Target, serine acetyltransferase from Actinomycetota: MPTDRSDLKSLLAADRAANRDSGKGRLVTAAFRLTAAARDRGDGGSLGRVATLVYRLGIDWVLGIDLPPETRVGPGLAIFHGTGLVVHPTTVIGSDVMLRHGITLGAAGDGRTGDEGTGPRIGDRVTIGAGAIVLGPITVGDDAVIGAGAVVVDDVPDGAVVVGNPARVVRIRERLR

Starting design, a 63-residue minibinder: PSVDELFLDEGFNAWLQENIDLQDLTDEDADALNAFLEELGGPFTEETRPRFDAFAAALRARR

The predicted pose of the binder on its target:
């Protein structure tokens, strides 16, 4: 289940605050949380199925934002533009993460080996630039910045700024003292 | 404006990929790049691009 708790009000409030300057972000994150909650409450019943269908039609098909409602996402998710976002459902996203448009958070496998890939684990306060691709069962450390268009296939240290294809660390932001 | 916001700019990242040898970036070159970005303190635009190009040329000349 996408949420660990029935603390829906706290999630909605945190997401709304994170998206104060993005009307689309407020809509998408609210729809995500409400759909996740409906799936929890329905436990596979008709409420969850209808909510999921409405979410997929409105958010995925109309807005072009593929964020599966079962994705584990911490509070304070910020989405700017969001179009072209594709998230593998096994992805784990921490708190206060900001996502731009055209981002892929995907598994590394192509399915031909029979090995189901696992999506990445994104830490807290990570910012992911437009067009970035983050693949495989890797960890993106807290406070990292994934540069626009970066292709990330290896772990990213806490506080690192990574850019390029393949992505390389160009800067470390973490506090040294 | 934060230097980190430059790394979210698509044009700047394309410039980096074309002009800086990211795959062989030394700590010294990374420090120089970051110092330049902080000194510039502004966005990547057609107007500012010549300053970025000059930096890249200077960095290559050190090699």
């Amino acid at each position: 289940m996408p949420t660990d708790r029935s603390d829906l009000k706290s999630l909605l409030a945190a997401d709304r605050a994170a998206n104060r300057d993005s009307g689309k972000g407020r809509l998408v994150t609210a729809a995500f949380r409400l759909t996740a909650a409906a799936r929890d409450r329905g436990d596979g019943g008709s409420l969850g199925r209808v909510a999921t269908l409405v979410y997929r039609l409105g958010i995925d098909w109309v807005l072009g934002i593929d964020l599966p409602p079962e994705t584990r996402v911490g509070p304070g998710l910020a989405i700017f533009h969001g179009t072209g976002l594709v998230v593998h459902p096994t992805t784990v996203i921490g708190s206060d993460v900001m996502l731009r448009h055209g981002i892929t958070l995907g598994a590394a496998g192509d399915g031909r080996t029979g090995d189901e890939g696992t999506g990445p684990r994104i830490g807290d306060r990570v910012t992911i630039g437009a067009g970035a691709i983050v693949l495989g069962p890797i960890t993106v450390g807290d406070d990292a910045v994934i540069g626009a268009g970066a292709v990330v296939v290896d772990d990213v240290p806490d506080g690192a700024v990574v850019v390029g294809n393949p992505a390389r660390v160009v800067r470390i932001r973490e506090r040294l003292r | 404006p934060s230097v980190d916001e430059l790394f979210l700019d698509e044009g700047f990242n394309a410039w980096l990929q074309e002009n800086i040898d990211l795959q062989d970036l030394t700590d010294e070159d990374a420090d120089a790049l970051n110092a330049f970005l902080e000194e510039l303190g502004g966005p990547f635009t057609e107007e500012t691009r010549p300053r970025f190009d000059a930096f890249a040329a200077a960095l290559r000349a050190r090699r």

All structures here are modelled, and all effects on binding are predicted by scoring them, not measured.

## Trial 1: F7Y, L16F

With F7Y and L16F, the binder is predicted to bind worse than the starting design, which remains the reference, the best design so far. In helix 1, Tyr7 keeps the phenylalanine's contacts with target Val161, Val163 and Val170. In helix 2, Phe16 meets target Val163 as leucine did. However, binder Gln23 loses its hydrogen bonds to target Pro166 and Arg168. Added bulk may shift its loop, at a cost that new packing by binder Leu8 and Leu22 does not repay.

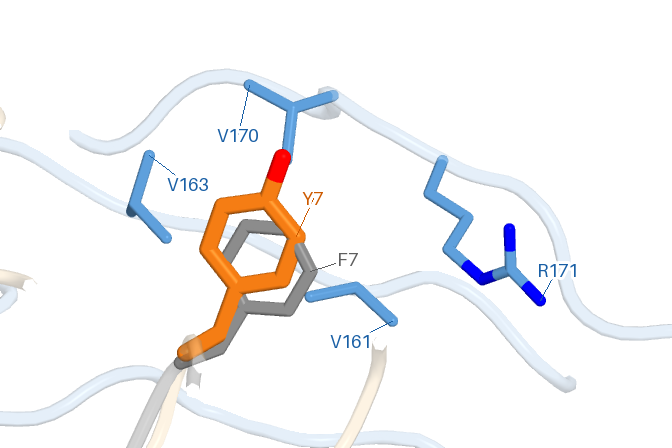
F7Y, with the old side chain gray, the new one orange, and target residues, including Val161, Val163 and Val170, blue. In every panel, a dashed line is a polar contact in that particular model; a bond that most other predictions lack is treated as absent in the text.

## Trial 2: L8K, A30P

L8K and A30P are predicted to weaken binding greatly. In the reference, binder Leu8 rests against target Thr127, and Ala30 in helix 3 grazes target Val170. The variant cannot be placed reliably, so its contacts are unknown. Lysine may bring charge into a partly buried spot, while proline, lacking an amide hydrogen, may distort the helix.

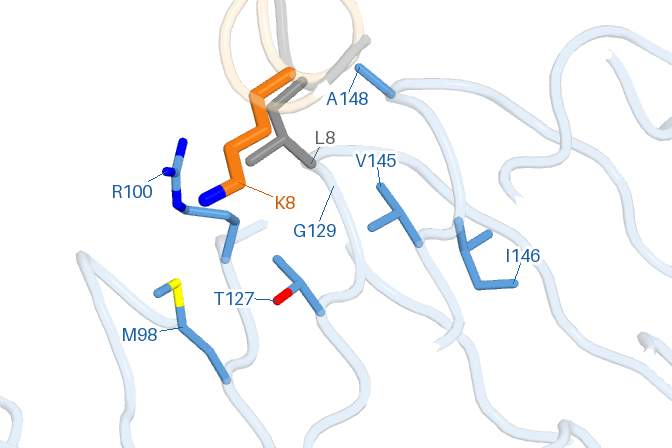
L8K, overlaid on the reference pose, near target Arg100, Thr127 and Val145.

## Trial 3: E10D, N13L, L16I

Predicted binding is much weaker with E10D, N13L and L16I, and no dependable complex emerges. The original helix 2 residues touch target Ala130, Ala148 and Val163, respectively. Shortening the acid, removing the amide and moving a branch next to the backbone together reshape this face, possibly spoiling its fit.

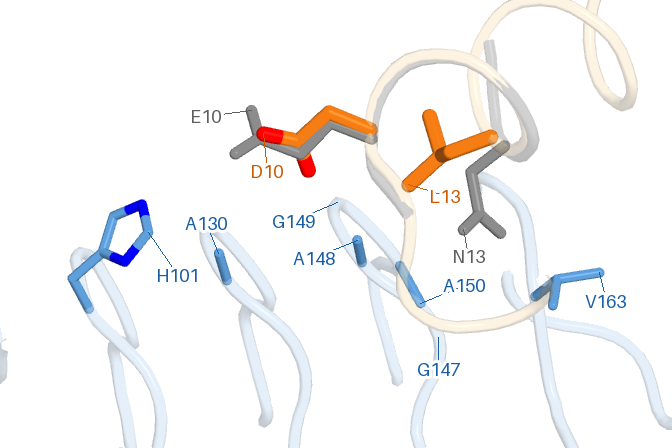
E10D and N13L, overlaid on the reference pose, near target His101, Ala130 and Ala148.

## Trial 4: D4Y, E10K

The D4Y and E10K variant is far inferior by the score, and its placement is uncertain. Tyrosine cannot form the salt bridges that binder Asp4 makes with target Arg171 and Arg173, and lysine reverses the charge beside target Ala130. Losing both acids plausibly suits this arginine-bearing surface poorly, though neither substitution is tested alone.

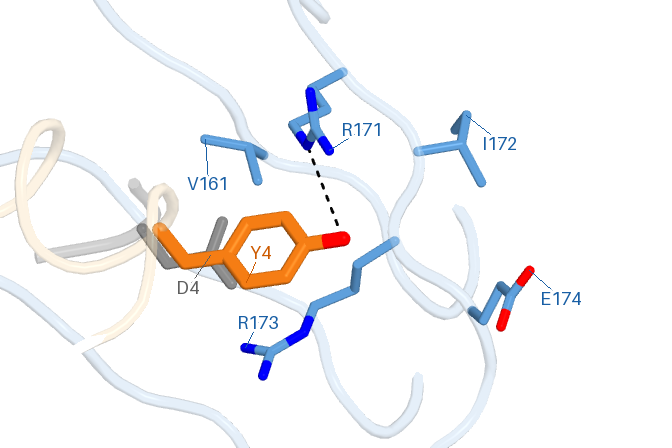
D4Y beside target Val161, Arg171 and Arg173.

## Trial 5: D9E, N34E, E38D

D9E, N34E and E38D are predicted to impair binding severely, leaving no trustworthy arrangement. In the reference, binder Asp9 lies in a loop, just brushing target Ala148. Helix 3 is more engaged: its Asn34 hydrogen-bonds to the target's Val170 backbone and Arg171, and its Glu38 pairs with that arginine. Glutamate lacks asparagine's hydrogen-bond donor and aspartate shortens the reach at position 38, so geometry may matter more here than extra negative charge.

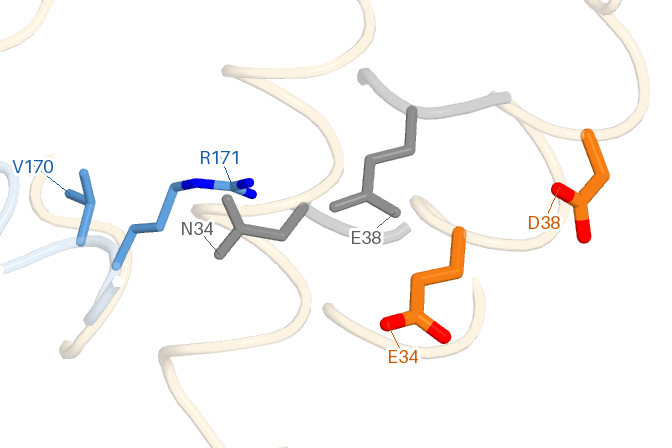
N34E and E38D, overlaid on the reference pose, near target Val170 and Arg171.

## Trial 6: L8E, N13H

With L8E and N13H, the design is predicted to bind far worse. Binder Leu8 and Asn13 normally lie against target Thr127 and Ala148, but the variant's contacts cannot be read with confidence. Stripping water from a carboxylate at position 8 could be costly, as could fitting a ring at position 13.

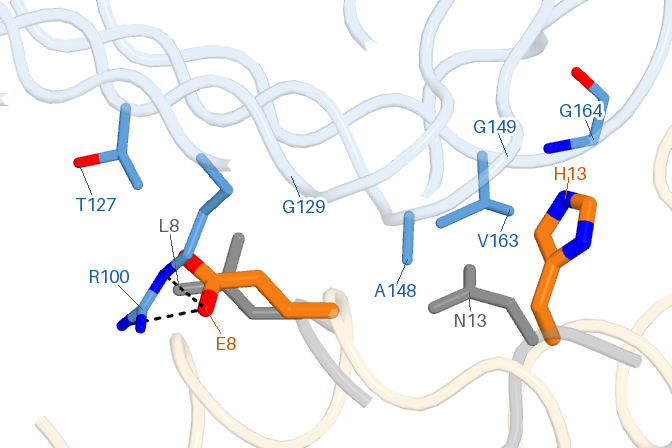
L8E and N13H near target Arg100, Thr127 and Ala148.

## Trial 7: D4E, A30K

D4E and A30K are predicted to strengthen binding. Binder Glu4 retains the salt bridges to target Arg171 and Arg173, and its longer chain now lies against both. Where alanine only skimmed target Val170, binder Lys30 donates a hydrogen bond to the backbone of target Val169. Either gain may offset the lost packing between binder Leu25 and target Val170. Both substitutions enter the reference.

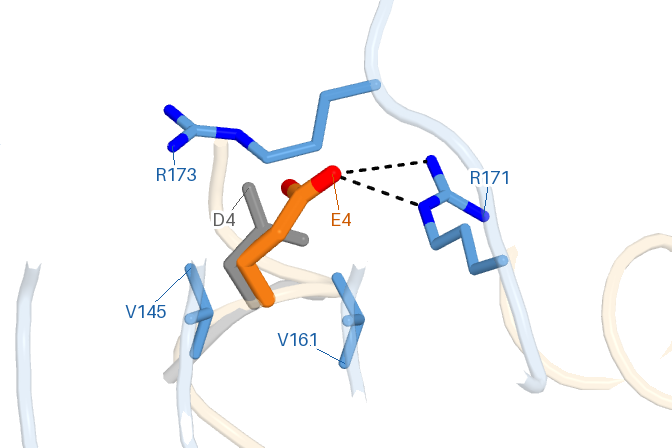
D4E beside target Val145, Arg171 and Arg173.

## Trial 8: F7R, Q23Y

Predicted binding is far weaker after F7R and Q23Y, with no reliable docking. Arginine puts a charge where binder Phe7 covers target Val161, Val163 and Val170, probably a poor match for those nonpolar side chains. Tyrosine also removes the amide of binder Gln23, which hydrogen-bonds to the target's Pro166 backbone and Arg168.

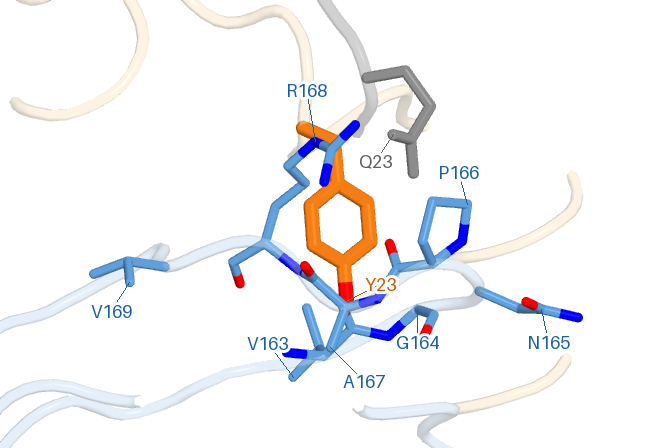
Q23Y, overlaid on the reference pose, near target Asn165, Pro166 and Arg168.

## Trial 9: E4Q, F7D, E10R

The combination of E4Q, F7D and E10R is greatly inferior by the score. The binder's position is unresolved, but each substitution has a plausible cost. Its Gln4 lacks the charge to pair with target Arg171 and Arg173, its Asp7 offers the valine patch a small acid instead of a ring, and its Arg10 adds bulk and positive charge beside target Ala130.

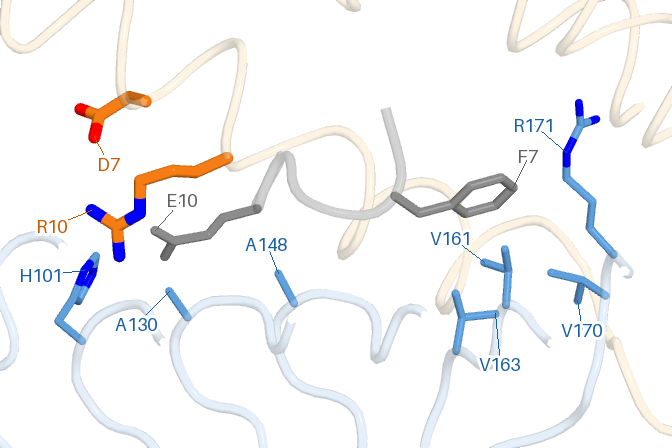
F7D and E10R, overlaid on the reference pose, near target His101, Ala130, Val163 and Val170.

## Trial 10: F7Y, Q17R, T45D

F7Y, Q17R and T45D are predicted to improve binding, and all are carried forward. Binder Tyr7 preserves the valine contacts and the backbone hydrogen bond to target Ala148. Position 17 in helix 2 trades glancing contact with target Gly164 and Asn165 for equally faint contact with Ala148 and Gly149, while loop position 45 makes no lasting contact either way. The contacts do not explain the gain. F7Y also appears in trial 1, so the accompanying substitutions or the changed background probably account for the different outcomes.

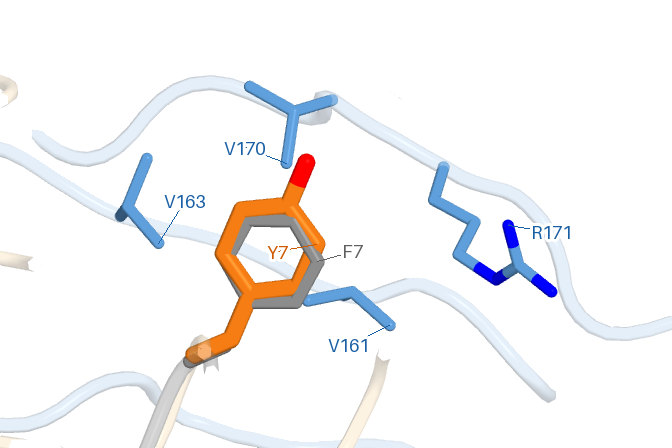
F7Y beside target Val161, Val163 and Val170.

## Trial 11: V3Q, Q23Y

The design carrying V3Q and Q23Y is predicted to bind much worse. In helix 1, Gln3 hydrogen-bonds to target Arg171, which valine only leaned against, but that arginine loses its salt bridge to binder Glu4 and its hydrogen bond to binder Asn34. Binder Tyr23 still touches target Arg168, without glutamine's hydrogen bonds or its contact with target Pro166. The new bond seems a poor trade for the established network.

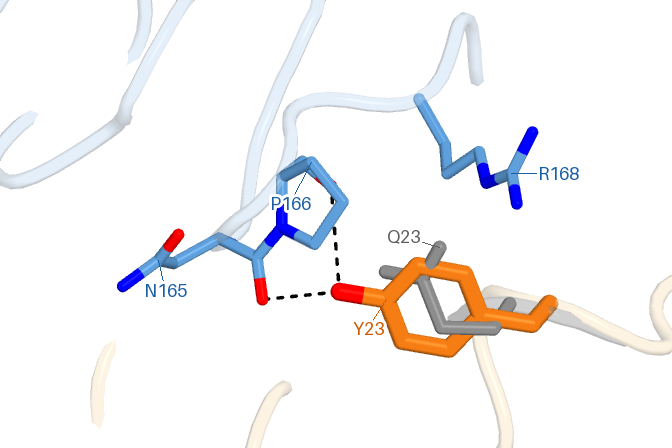
Q23Y beside target Asn165, Pro166 and Arg168.

## Trial 12: L8F, L22M

L8F and L22M are predicted to weaken binding sharply, and the modelled complex is unreliable. In the reference, binder Leu8 fits against target Thr127 and Val145, and the binder's loop residue Leu22 against target Val163. Both replacements are hydrophobic, which suggests that shape also matters at one or both sites.

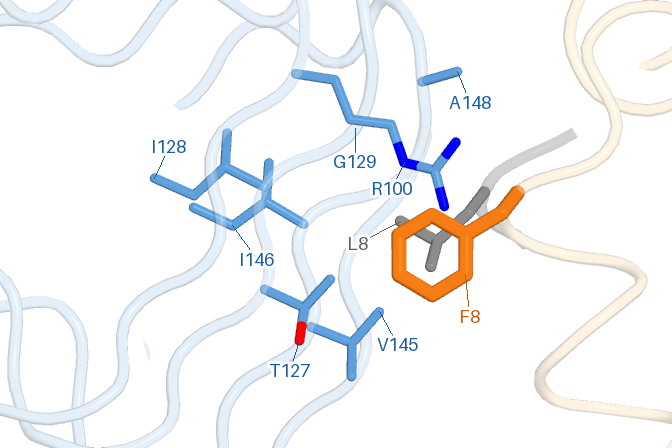
L8F near target Arg100, Thr127 and Val145.

## Trial 13: V3W, E4Y

Predicted binding is essentially unchanged by V3W and E4Y, so the reference stays. Binder Trp3 extends beyond valine's contact with target Arg171 to reach Val161 and Arg173. Binder Tyr4 gives up the salt bridges but hydrogen-bonds to target Thr127 and lies against it and Val145. These contacts may compensate for the lost charge pairing, so an acid at position 4 appears replaceable in this setting.

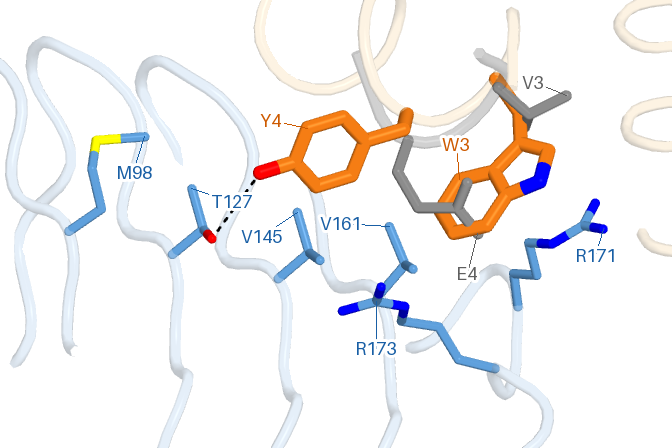
E4Y and V3W near target Thr127, Val145, Val161, Arg171 and Arg173.

## Trial 14: E4R, R17M, L25I

With E4R, R17M and L25I, the design is inferior by the score. Binder Arg4 keeps contact with target Val145 and hydrogen-bonds to Thr127, but forfeits the salt bridges and brings like charge near target Arg171 and Arg173. That seems the likeliest cost, since binder Met17 gains contact with target Gly164 and position 25 remains at the fringe of target Val170.

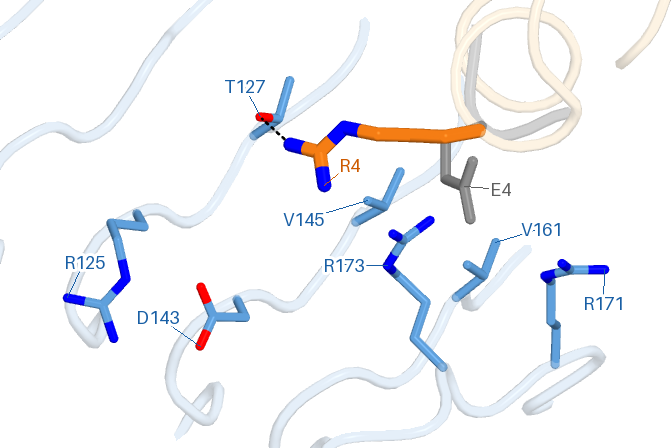
E4R near target Thr127, Val145, Arg171 and Arg173.

## Trial 15: V3A, L8M, L25R

V3A, L8M and L25R are predicted to impair binding greatly. Binder Ala3 scarcely reaches target Arg171, which also loses its bonds to binder Glu4 and Asn34. The same losses accompany V3Q, suggesting that valine helps position this arginine. Binder Met8 keeps target Thr127 but exchanges Val145 for Arg100 and Gly129. In the binder's loop, Arg25 has no steady partner, and Leu22 moves from target Val163 to Val170.

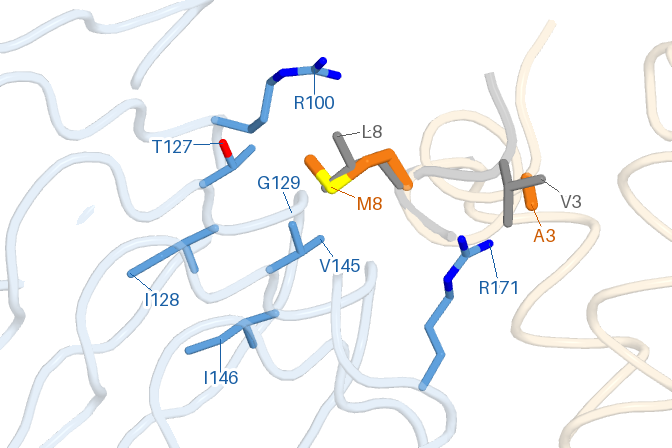
L8M and V3A near target Arg100, Thr127, Val145 and Arg171.

## Trial 16: G11E, D29E

The G11E and D29E variant is superior by the score and becomes the reference. Neither position holds a contact with the target before or after, although binder Glu10 gains one with target Ala148. Glutamate favors helices more than glycine or aspartate does, so it may steady helices 2 and 3. Direct contacts cannot establish the cause.

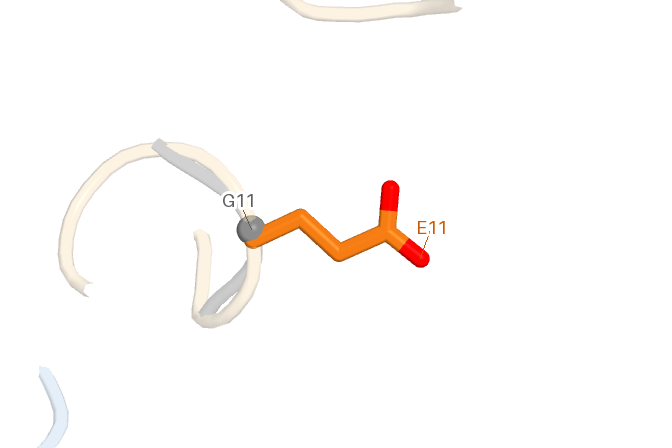
G11E, with no target residue close enough to be drawn.

## Trial 17: Y7F, L8N

Y7F and L8N make predicted binding much weaker and leave the binder's placement in doubt. Phenylalanine at position 7 makes the same contacts as tyrosine in earlier references, so suspicion falls on L8N. A small polar amide is probably a poor substitute for leucine against target Thr127 and Val145.

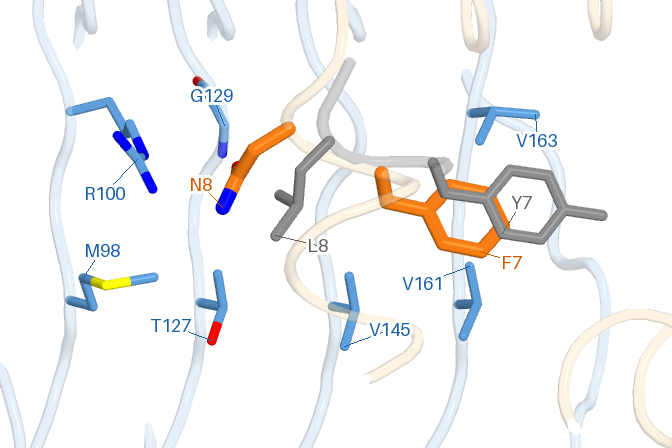
Y7F and L8N near target Thr127, Val145, Val161 and Val163.

## Trial 18: Y7R, E38K

With Y7R and E38K, the binder is predicted to bind far worse, and no credible complex results. Its Arg7 replaces the ring on the target's valine patch with a charged chain, while its Lys38 turns a salt bridge with target Arg171 into likely repulsion. Either could account for the loss.

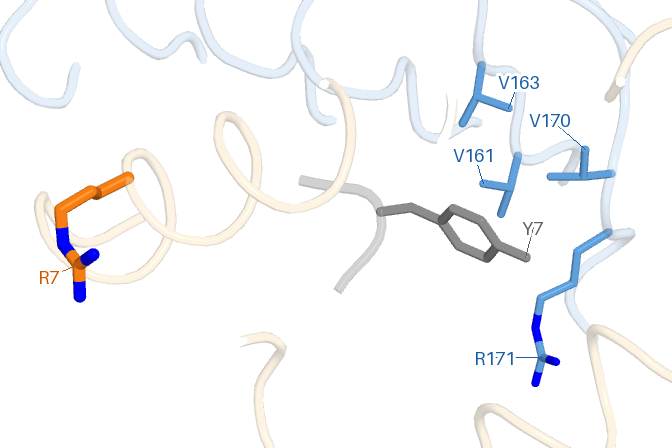
Y7R, overlaid on the reference pose, near target Val161, Val163 and Val170.

## What the predictions favor

The best design overall comes from trial 16: PSVEELYLDEEFNAWLRENIDLQDLTDEEKDALNAFLEELGGPFDEETRPRFDAFAAALRARR

It carries D4E, F7Y, G11E, Q17R, D29E, A30K and T45D, and is predicted to bind far better than the start.

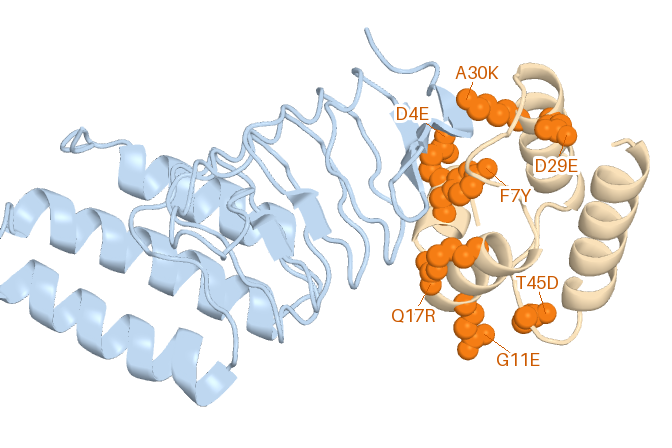
The final complex, with the target pale blue, the binder pale orange, and side chains that differ from the start as orange spheres.

Because substitutions come in groups, preferences at single positions are inferences. The predictions favor a nonpolar center: phenylalanine or tyrosine at binder position 7, covering target Val161, Val163 and Val170, with its backbone bonded to target Ala148. Binder Leu16 and Leu22 add to the cover on target Val163. Leucine suits position 8, against target Thr127 and Val145; every variant replacing it fares far worse, even with another hydrophobic residue.

Around this center, they favor well-placed polar groups. Target Arg171 is held by binder Glu4, Asn34 and Glu38, with Val3 alongside, and Glu4 also pairs with target Arg173. Tryptophan and tyrosine together at positions 3 and 4 are a comparable alternative. Binder Gln23, Lys30 and Asn34 hydrogen-bond to the target backbone at Pro166, Val169 and Val170, respectively. Binder Glu10 and Asn13 lie against target Ala148, with Glu10 also bonding to target His101.

The predictions argue against charge at positions 7 and 8, positive residues at 4, 10 and 38, proline at 30, and loss of the amides at 23 and 34. Helix-favoring substitutions outside the interface may help while these contacts stay intact.